# Minibinder variants against an ArpU family regulator

The target is an ArpU family transcriptional regulator from Exiguobacterium.

Target sequence: MIDTNLKPKQRQCEKLLRAYYTLPMTIENLKMQAEIAPSTASYEPREGQSHAAPSSPVETLVFKRDVIRLKEKEYELLATLRDDKLHQQLVDIWDMRYNPRHDYNDSQVMLLLGIERKAYYKLRARLLGYIADVFGLWEDGKDDPEVR

Starting minibinder: SARDELFDFIAELVKQAKSPKELIELIQEQFSESIVEAIKRIAESAGSSEEQQEILREAVELAEKIASKKASPAQVRRFIRLVPRIDRFLRNQ

Predicted starting complex, target first:
Amino acid sequence: MIDTNLKPKQRQCEKLLRAYYTLPMTIENLKMQAEIAPSTASYEPREGQSHAAPSSPVETLVFKRDVIRLKEKEYELLATLRDDKLHQQLVDIWDMRYNPRHDYNDSQVMLLLGIERKAYYKLRARLLGYIADVFGLWEDGKDDPEVR
Amino acid sequence: SARDELFDFIAELVKQAKSPKELIELIQEQFSESIVEAIKRIAESAGSSEEQQEILREAVELAEKIASKKASPAQVRRFIRLVPRIDRFLRNQ
């Protein structure tokens, strides 16, 4: 597998592509944690943890709900992009390269899709560009992957 | 599961193959009736839209041709391209 020279914000875009597959479980787990521990007063504190904990059960609940809402919005944006904007080939790359259940590398995806190296990296760059557009993850001064 | 059986089969051959041609050859050599049956079970439990049902029907037809050694390289390539689309149908159920 040849490593790609991805810029920091492109790596963030890749993290979002991977997060698509784990966010439903993450959200579900966070919601269950909020239901199981309705009060921090019933929680057995560790040393120092009671000093860093929210000052009230209401503040703890609001913080957990804010995190859940952020994760839900993140997933909604990814799903909407995937369903409404992306051509089939880009969705196929997302499912093969970034789905942890498959864990294919770039060369394996090229092999599965039967496409040449140059064409593959152009498509991958386009996919990353859509993520960058949705999440505002542009590198300073350059938005065109071809300049790299 | 039927999904895992199909995708584990493809993943193993992708690890072995060094070219698209070799991937096609490995699939043609190792495609078994158990893989055909896995795809049929997927087709029975998925495909909520007309488009999805048509894709699953094509996948079954191609799988039967591959298992009976009647599929051309182009037909094997077409089957491979359907695989990630089939996975999407299962997650969106």
């Amino acid at each position: 597998m040849i490593d790609t020279n991805l810029k920091p914000k492109q790596r963030q875009c890749e993290k979002l592509l991977r997060a698509y597959y784990t966010l439903p479980m993450t959200i579900e787990n966070l919601k269950m944690q909020a239901e199981i521990a309705p009060s921090t007063a019933s929680y057995e504190p560790r040393e120092g943890q009671s000093h860093a904990a929210p000052s009230s059960p209401v503040e703890t609940l609001v913080f957990k709900r804010d995190v859940i809402r952020l994760k839900e919005k993140e997933y909604e944006l990814l799903a909407t992009l995937r369903d409404d904007k992306l051509h089939q080939q880009l969705v196929d790359i997302w499912d093969m390269r970034y789905n942890p259940r498959h864990d294919y590398n770039d060369s394996q995806v090229m092999l599965l899709l039967g496409i040449e190296r140059k064409a593959y990296y152009k498509l991958r760059a386009r996919l990353l560009g859509y993520i960058a557009d949705v999440f505002g993850l542009w590198e300073d001064g350059k938005d065109d992957p071809e300049v790299r | 599961s039927a999904r895992d059986e199909l995708f584990d089969f493809i993943a193993e051959l992708v690890k072995q193959a060094k070219s698209p041609k070799e991937l096609i050859e490995l699939i043609q050599e190792q495609f078994s009736e158990s893989i055909v049956e896995a795809i049929k079970r997927i087709a029975e439990s998925a495909g909520s839209s007309e488009e999805q049902q048509e894709i699953l029907r094509e996948a079954v037809e191609l799988a039967e041709k591959i298992a009976s050694k009647k599929a051309s390289p182009a037909q094997v390539r077409r089957f491979i391209r359907l695989v990630p689309r089939i996975d999407r149908f299962l997650r969106n159920q």

All structures and binding changes described here are computational predictions, and none has been confirmed by measurement.

## 1. R3E/D4E/D87Y

In binder helix 1, R3 lies against target R101 despite their like charges and hydrogen-bonds to target H102, while D4 forms a salt bridge with R101. D87, in binder helix 5, also hydrogen-bonds to H102.

The R3E/D4E/D87Y variant is predicted to be a much weaker binder than the starting design, which remains the working design. It cannot be placed reliably on the target. All the replacements face the same target loop and may disrupt its polar contacts, but their effects cannot be separated.

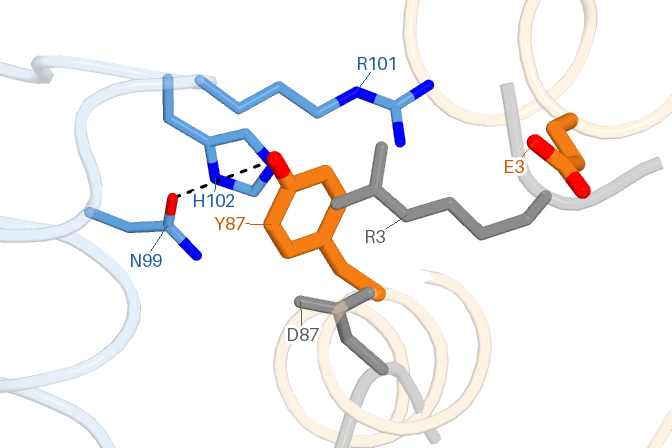
D87Y and R3E near target N99, R101 and H102, with old side chains in gray, new ones in orange and target residues in blue. Only one of the repeated predictions is pictured each time, with dashes for its possible hydrogen bonds; the text goes by what most predictions agree on, which may be fewer bonds.

## 2. I10V

I10, in binder helix 1, only grazes target Y104 and L112.

Compared with the working design, predicted binding is worse for I10V, and it is dropped. No dependable model of the complex emerges. With so little direct contact at stake, the missing methyl group may matter more to the binder's own packing.

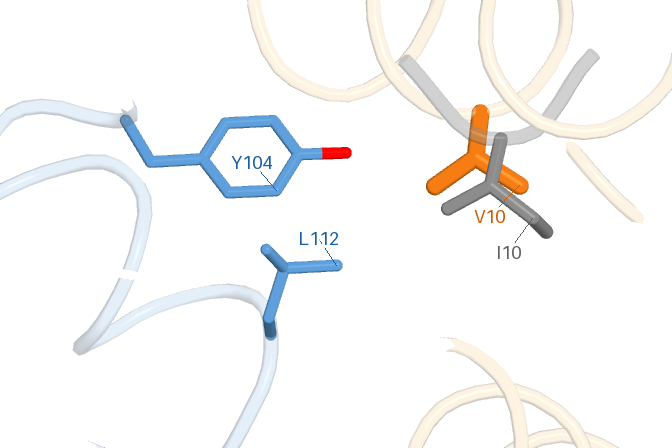
I10V beside target Y104 and L112.

## 3. A11V/L23T/R77E

Binder A11, in helix 1, rests on target Y104, and L23, in helix 2, lies against target L111 and L112. R77, in helix 5, hydrogen-bonds to the backbone of those same leucines.

The variant's affinity is estimated to be far lower than that of the working design, so it is discarded. Its position on the target is uncertain. Glutamate cannot donate hydrogen bonds to backbone carbonyls, and threonine offers less nonpolar surface than leucine. Either could contribute, as could crowding by valine.

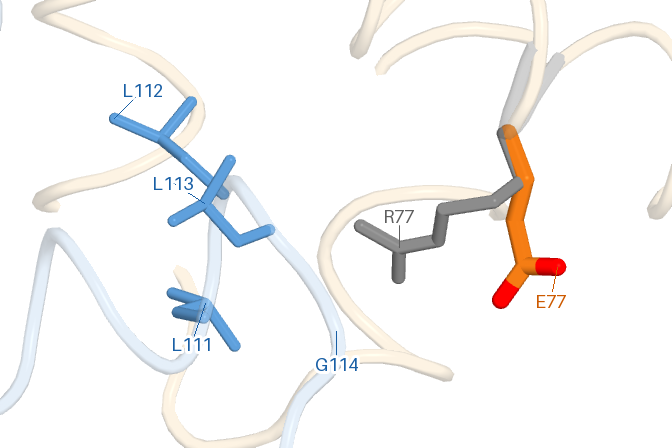
R77E, overlaid on the earlier design's pose, near target L111, L112, L113 and G114.

## 4. F7Q/P20I/R77W

Binder F7, in helix 1, contacts target H102, and P20, in helix 2, sits against target L111. R77 supplies the hydrogen bonds to the target backbone just described.

Set against the working design, this variant's computed affinity comes out far behind, and it is not kept. The modelling finds no convincing arrangement of the pair. Losing an aromatic ring at H102 or forcing a bulky tryptophan against the leucines could be responsible, but no replacement is isolated.

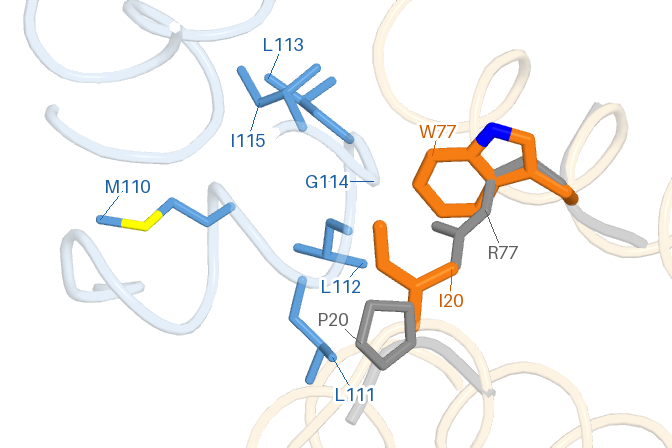
R77W and P20I, overlaid on the earlier design's pose, beside target M110 through I115.

## 5. R91D

R91, in binder helix 5, lies against target Y21 and forms a salt bridge with target D95, but also sits near the positively charged target R82.

The binder bearing R91D is predicted to engage the target more tightly than the working design does, and takes its place. D91 gives up those contacts and only brushes target N99. Binder D87 gains a salt bridge with target R101 and P20 reaches target G114, while R77 loses its bond to the L111 backbone. Relief of repulsion from R82, with more negative charge near R101, plausibly outweighs the losses.

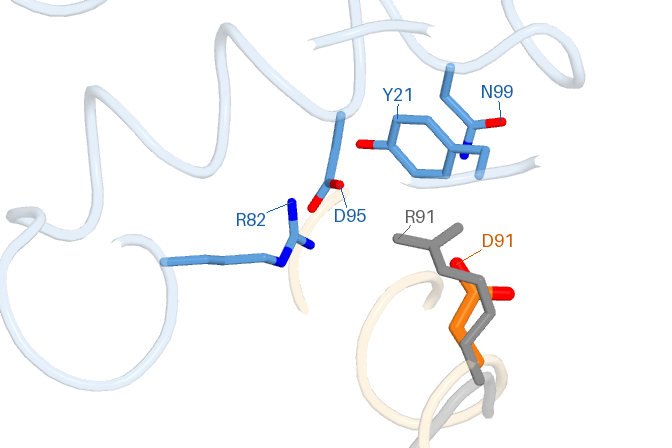
R91D among target Y21, R82, D95 and N99.

## 6. A17G

A17, in the loop between binder helices 1 and 2, makes marginal contact with target L111.

The A17G variant is modelled as a stronger binder than the working design and is carried forward. G17 is just as peripheral. Binder P84 gains contact with target L113, while P20 leaves target G114 and L23 leaves target L112. These shifts do not clearly explain the gain, though glycine may let the loop turn with less strain.

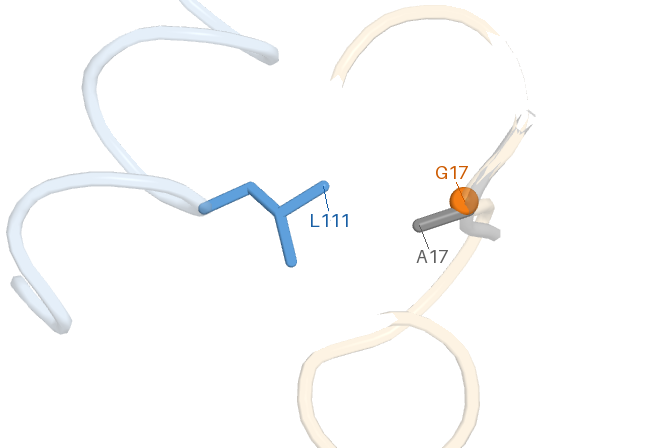
A17G next to target L111.

## 7. P20Q

P20 sits at the start of binder helix 2, against target L111.

Relative to the working design, the binding prediction for P20Q is better, and the replacement is kept. Q20 lightly touches target L111, L112 and G114. Binder D4 gains a salt bridge with target R101 as D91 loses one, and P84 slips off target L113. The contacts offer no clear cause; a flexible polar side chain may simply suit the edge of this leucine patch.

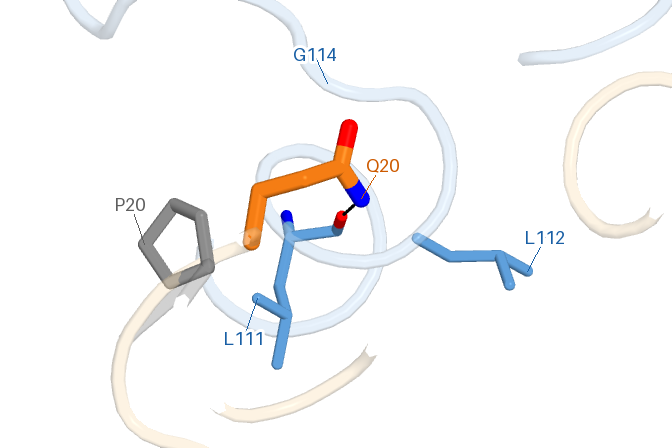
P20Q near target L111, L112 and G114.

## 8. I10L

Binder I10 still lies at the fringe of target Y104 and L112.

The I10L variant's affinity is estimated to be lower than that of the working design, so isoleucine stays. L10 grazes only Y104, and binder D87 gains contact with target M96. Since both a smaller residue and an isomer fare worse, the particular shape of isoleucine probably helps support helix 1.

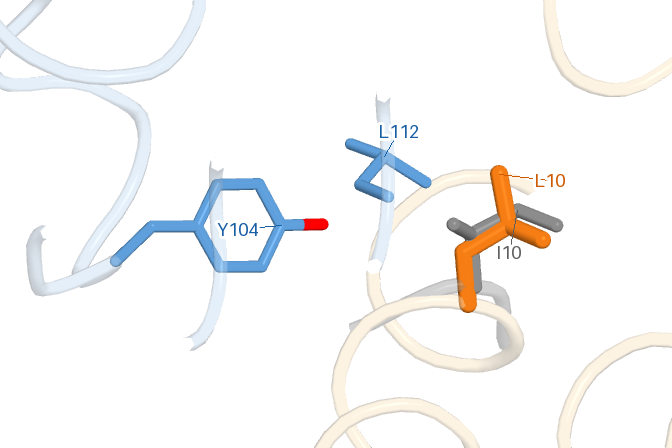
I10L beside target Y104 and L112.

## 9. D87E

D87, in binder helix 5, rests against target H102 and hydrogen-bonds to it.

The predicted affinity of D87E comes out far behind that of the working design, and it is not adopted. E87 keeps both interactions. However, binder F7 loses H102, and P84 trades target D92 for L113. The longer side chain may shift its neighbors in this design, but the contacts hardly account for so large a drop.

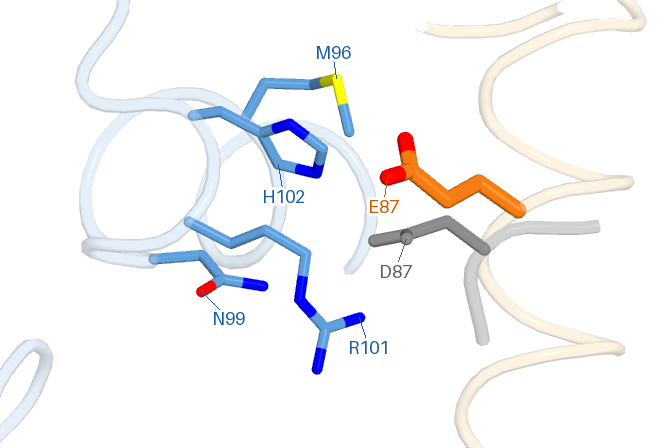
D87E with target M96, N99, R101 and H102.

## 10. D4S/V14I/K15L

All of these positions lie in binder helix 1. D4 pairs with target R101, V14 nestles among target Y104, Q108 and L112, and K15 just reaches Q108.

The binder bearing D4S/V14I/K15L is expected to engage the target far less tightly than the working design does, and is set aside. No trustworthy bound structure is obtained. Serine cannot form the salt bridge, and isoleucine may overfill the space around position 14, but the cause remains unresolved.

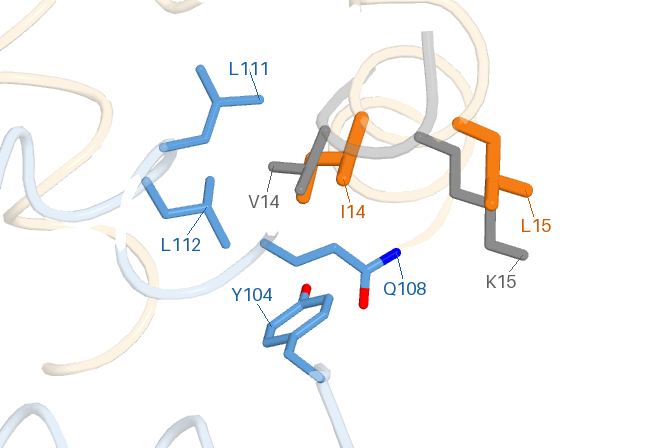
V14I and K15L near target Y104, Q108, L111 and L112.

## 11. R85A

R85, in binder helix 5, lies against target Q88.

The R85A variant is about level with the working design in predicted binding, and R85 is retained. A85 makes no lasting contact with the target, while binder Q20 settles against target G114. The contact with Q88 appears dispensable.

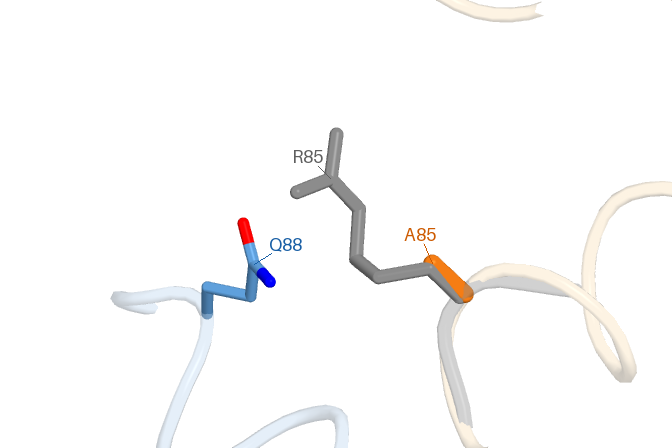
R85A opposite target Q88.

## 12. K18Q/P84Q/R85Y

Binder K18, in the loop after helix 1, has no persistent target contact. In helix 5, P84 lies against target D92 and M96, and R85 against Q88.

In the computed comparison with the working design, this variant binds far worse and is discarded. Its bound orientation is unresolved. A polar glutamine may be poorly suited to the surface around M96, although the other replacements could also be responsible.

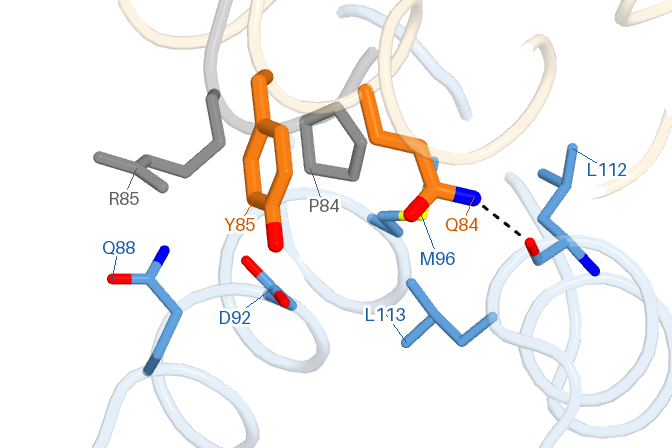
P84Q and R85Y near target Q88, D92, M96, L112 and L113.

## 13. P84F

Here P84, the proline in binder helix 5 that meets target D92 and M96, is replaced alone.

The P84F variant's affinity is estimated to be higher than that of the working design, which it replaces. F84 contacts target M96, H102, Y104 and L112. Binder Q20 gains target G114, L23 regains L112 as I80 loses it, and D87 forms a salt bridge with R101. The ring probably fills a largely nonpolar hollow that proline cannot span, and removing proline may also steady the helix.

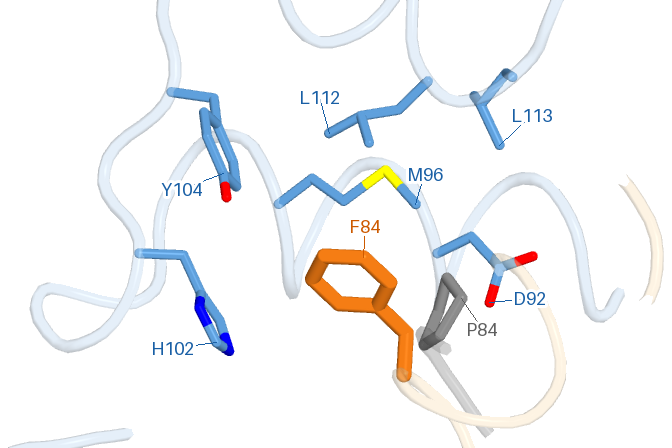
P84F among target D92, M96, H102, Y104, L112 and L113.

## 14. D87S

Binder D87 now forms both a salt bridge with target R101 and a hydrogen bond to H102.

Set against the working design, the modelled affinity of D87S comes out roughly even, so D87 stays. S87 keeps the hydrogen bond without the salt bridge. Binder D91 gains a hydrogen bond to target N99, and L23 loses target L112. A charge at position 87 seems optional here, perhaps because the new bond compensates.

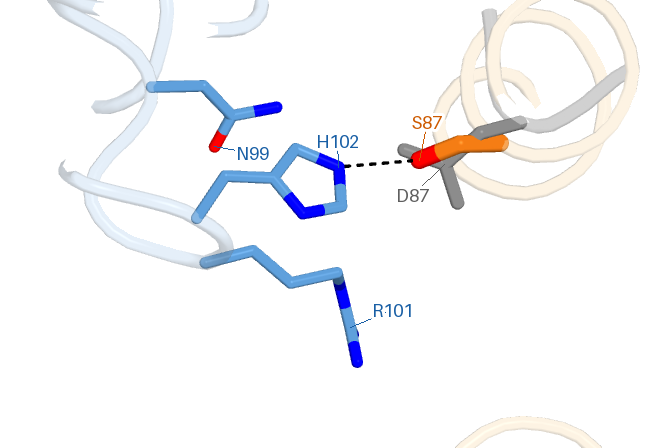
D87S near target N99, R101 and H102.

## 15. G47T/R77H/D87E

Neither G47, in a binder loop, nor R77, in helix 5, has a stable target contact at this stage. Binder D87 engages target R101 and H102.

The binder bearing G47T/R77H/D87E is predicted to engage the target more tightly than the working design does, and all its replacements are kept. T47 stays clear of the target. H77 hydrogen-bonds to the target L112 backbone and lies against L113 and G114. E87 keeps the aspartate's polar contacts and also rests on H102.

Elsewhere, binder Q20 gains contact with target L111 and a hydrogen bond to the I115 backbone. Binder I80 regains L112, while L23 loses it and F84 loses both L112 and Y104. Renewed contact at position 77 may help, but no replacement can be credited alone. D87E fares badly by itself in variant 9, so its effect probably depends on its surroundings, which now include F84.

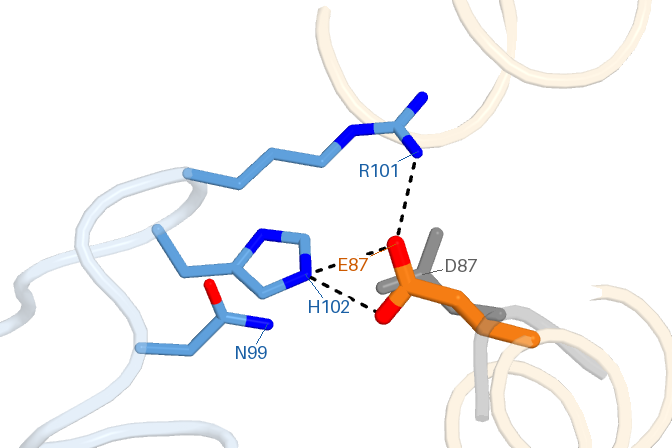
D87E beside target N99, R101 and H102.

## 16. F7H/A11G/Q52A

In binder helix 1, F7 contacts target H102 and A11 rests on Y104. Q52, in binder helix 4, makes no regular contact with the target.

The F7H/A11G/Q52A variant is predicted to bind about as well as the working design, which is left unchanged. H7 still lies against H102, G11 only skims Y104, and A52 stays off the interface. Binder F84 regains Y104. Histidine may serve as an alternative flat ring, while F84 may offset the lost alanine methyl group.

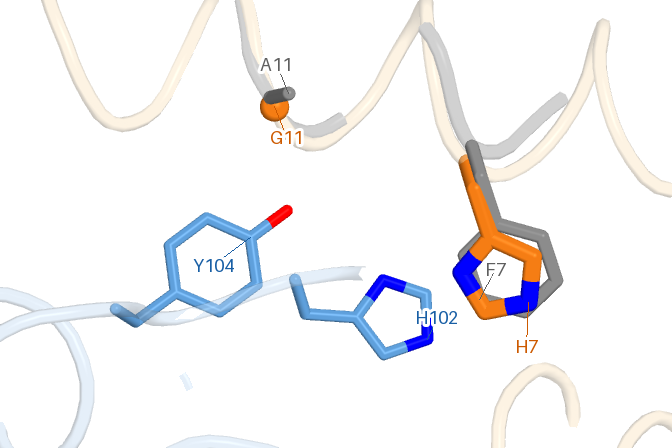
F7H and A11G against target H102 and Y104.

## The final design and what the target favors

The best design is variant 15, which carries A17G/P20Q/G47T/R77H/P84F/D87E/R91D. Its interface is modelled with confidence, and its predicted binding is far better than that of the starting design.

Final sequence: SARDELFDFIAELVKQGKSQKELIELIQEQFSESIVEAIKRIAESATSSEEQQEILREAVELAEKIASKKASPAQVHRFIRLVFRIERFLDNQ

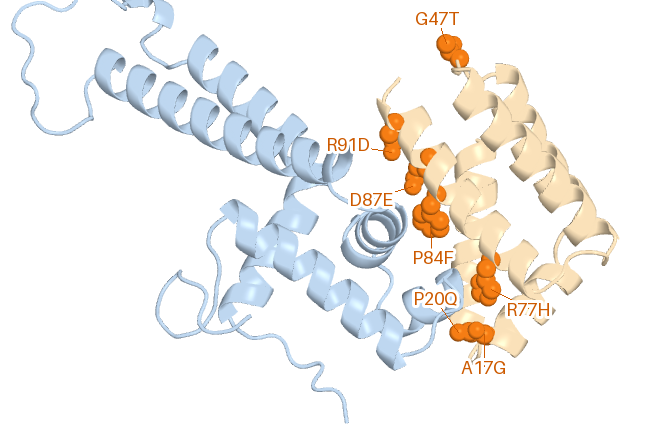
The final complex, with the target in pale blue, the binder in pale orange and side chains that differ from the start as orange spheres.

The predictions favor nonpolar cover over target M96, Y104 and L111 to L113. Binder A11, V14, L23 and I80 provide much of it, with phenylalanine preferred to proline at position 84, against target M96 and H102. Behind this surface, binder position 10 favors isoleucine over valine or leucine, and the nearby loop favors glycine over alanine at 17. At the rim, binder Q20 and H77 supply hydrogen bonds to exposed target backbone.

The target's R101 and H102 loop is best served in these models by an acid at binder position 4, a flat ring at 7 and a hydrogen-bonding side chain at 87. Serine matches aspartate at 87, while glutamate depends on context. Binder R88 keeps its salt bridges with target D92 and D95, though it is never varied, and R85 appears expendable.

The predictions argue against arginine at binder position 91, near target R82, where aspartate does better. They also discourage replacing several established contact residues at once, since most such variants lose a well-defined binding mode.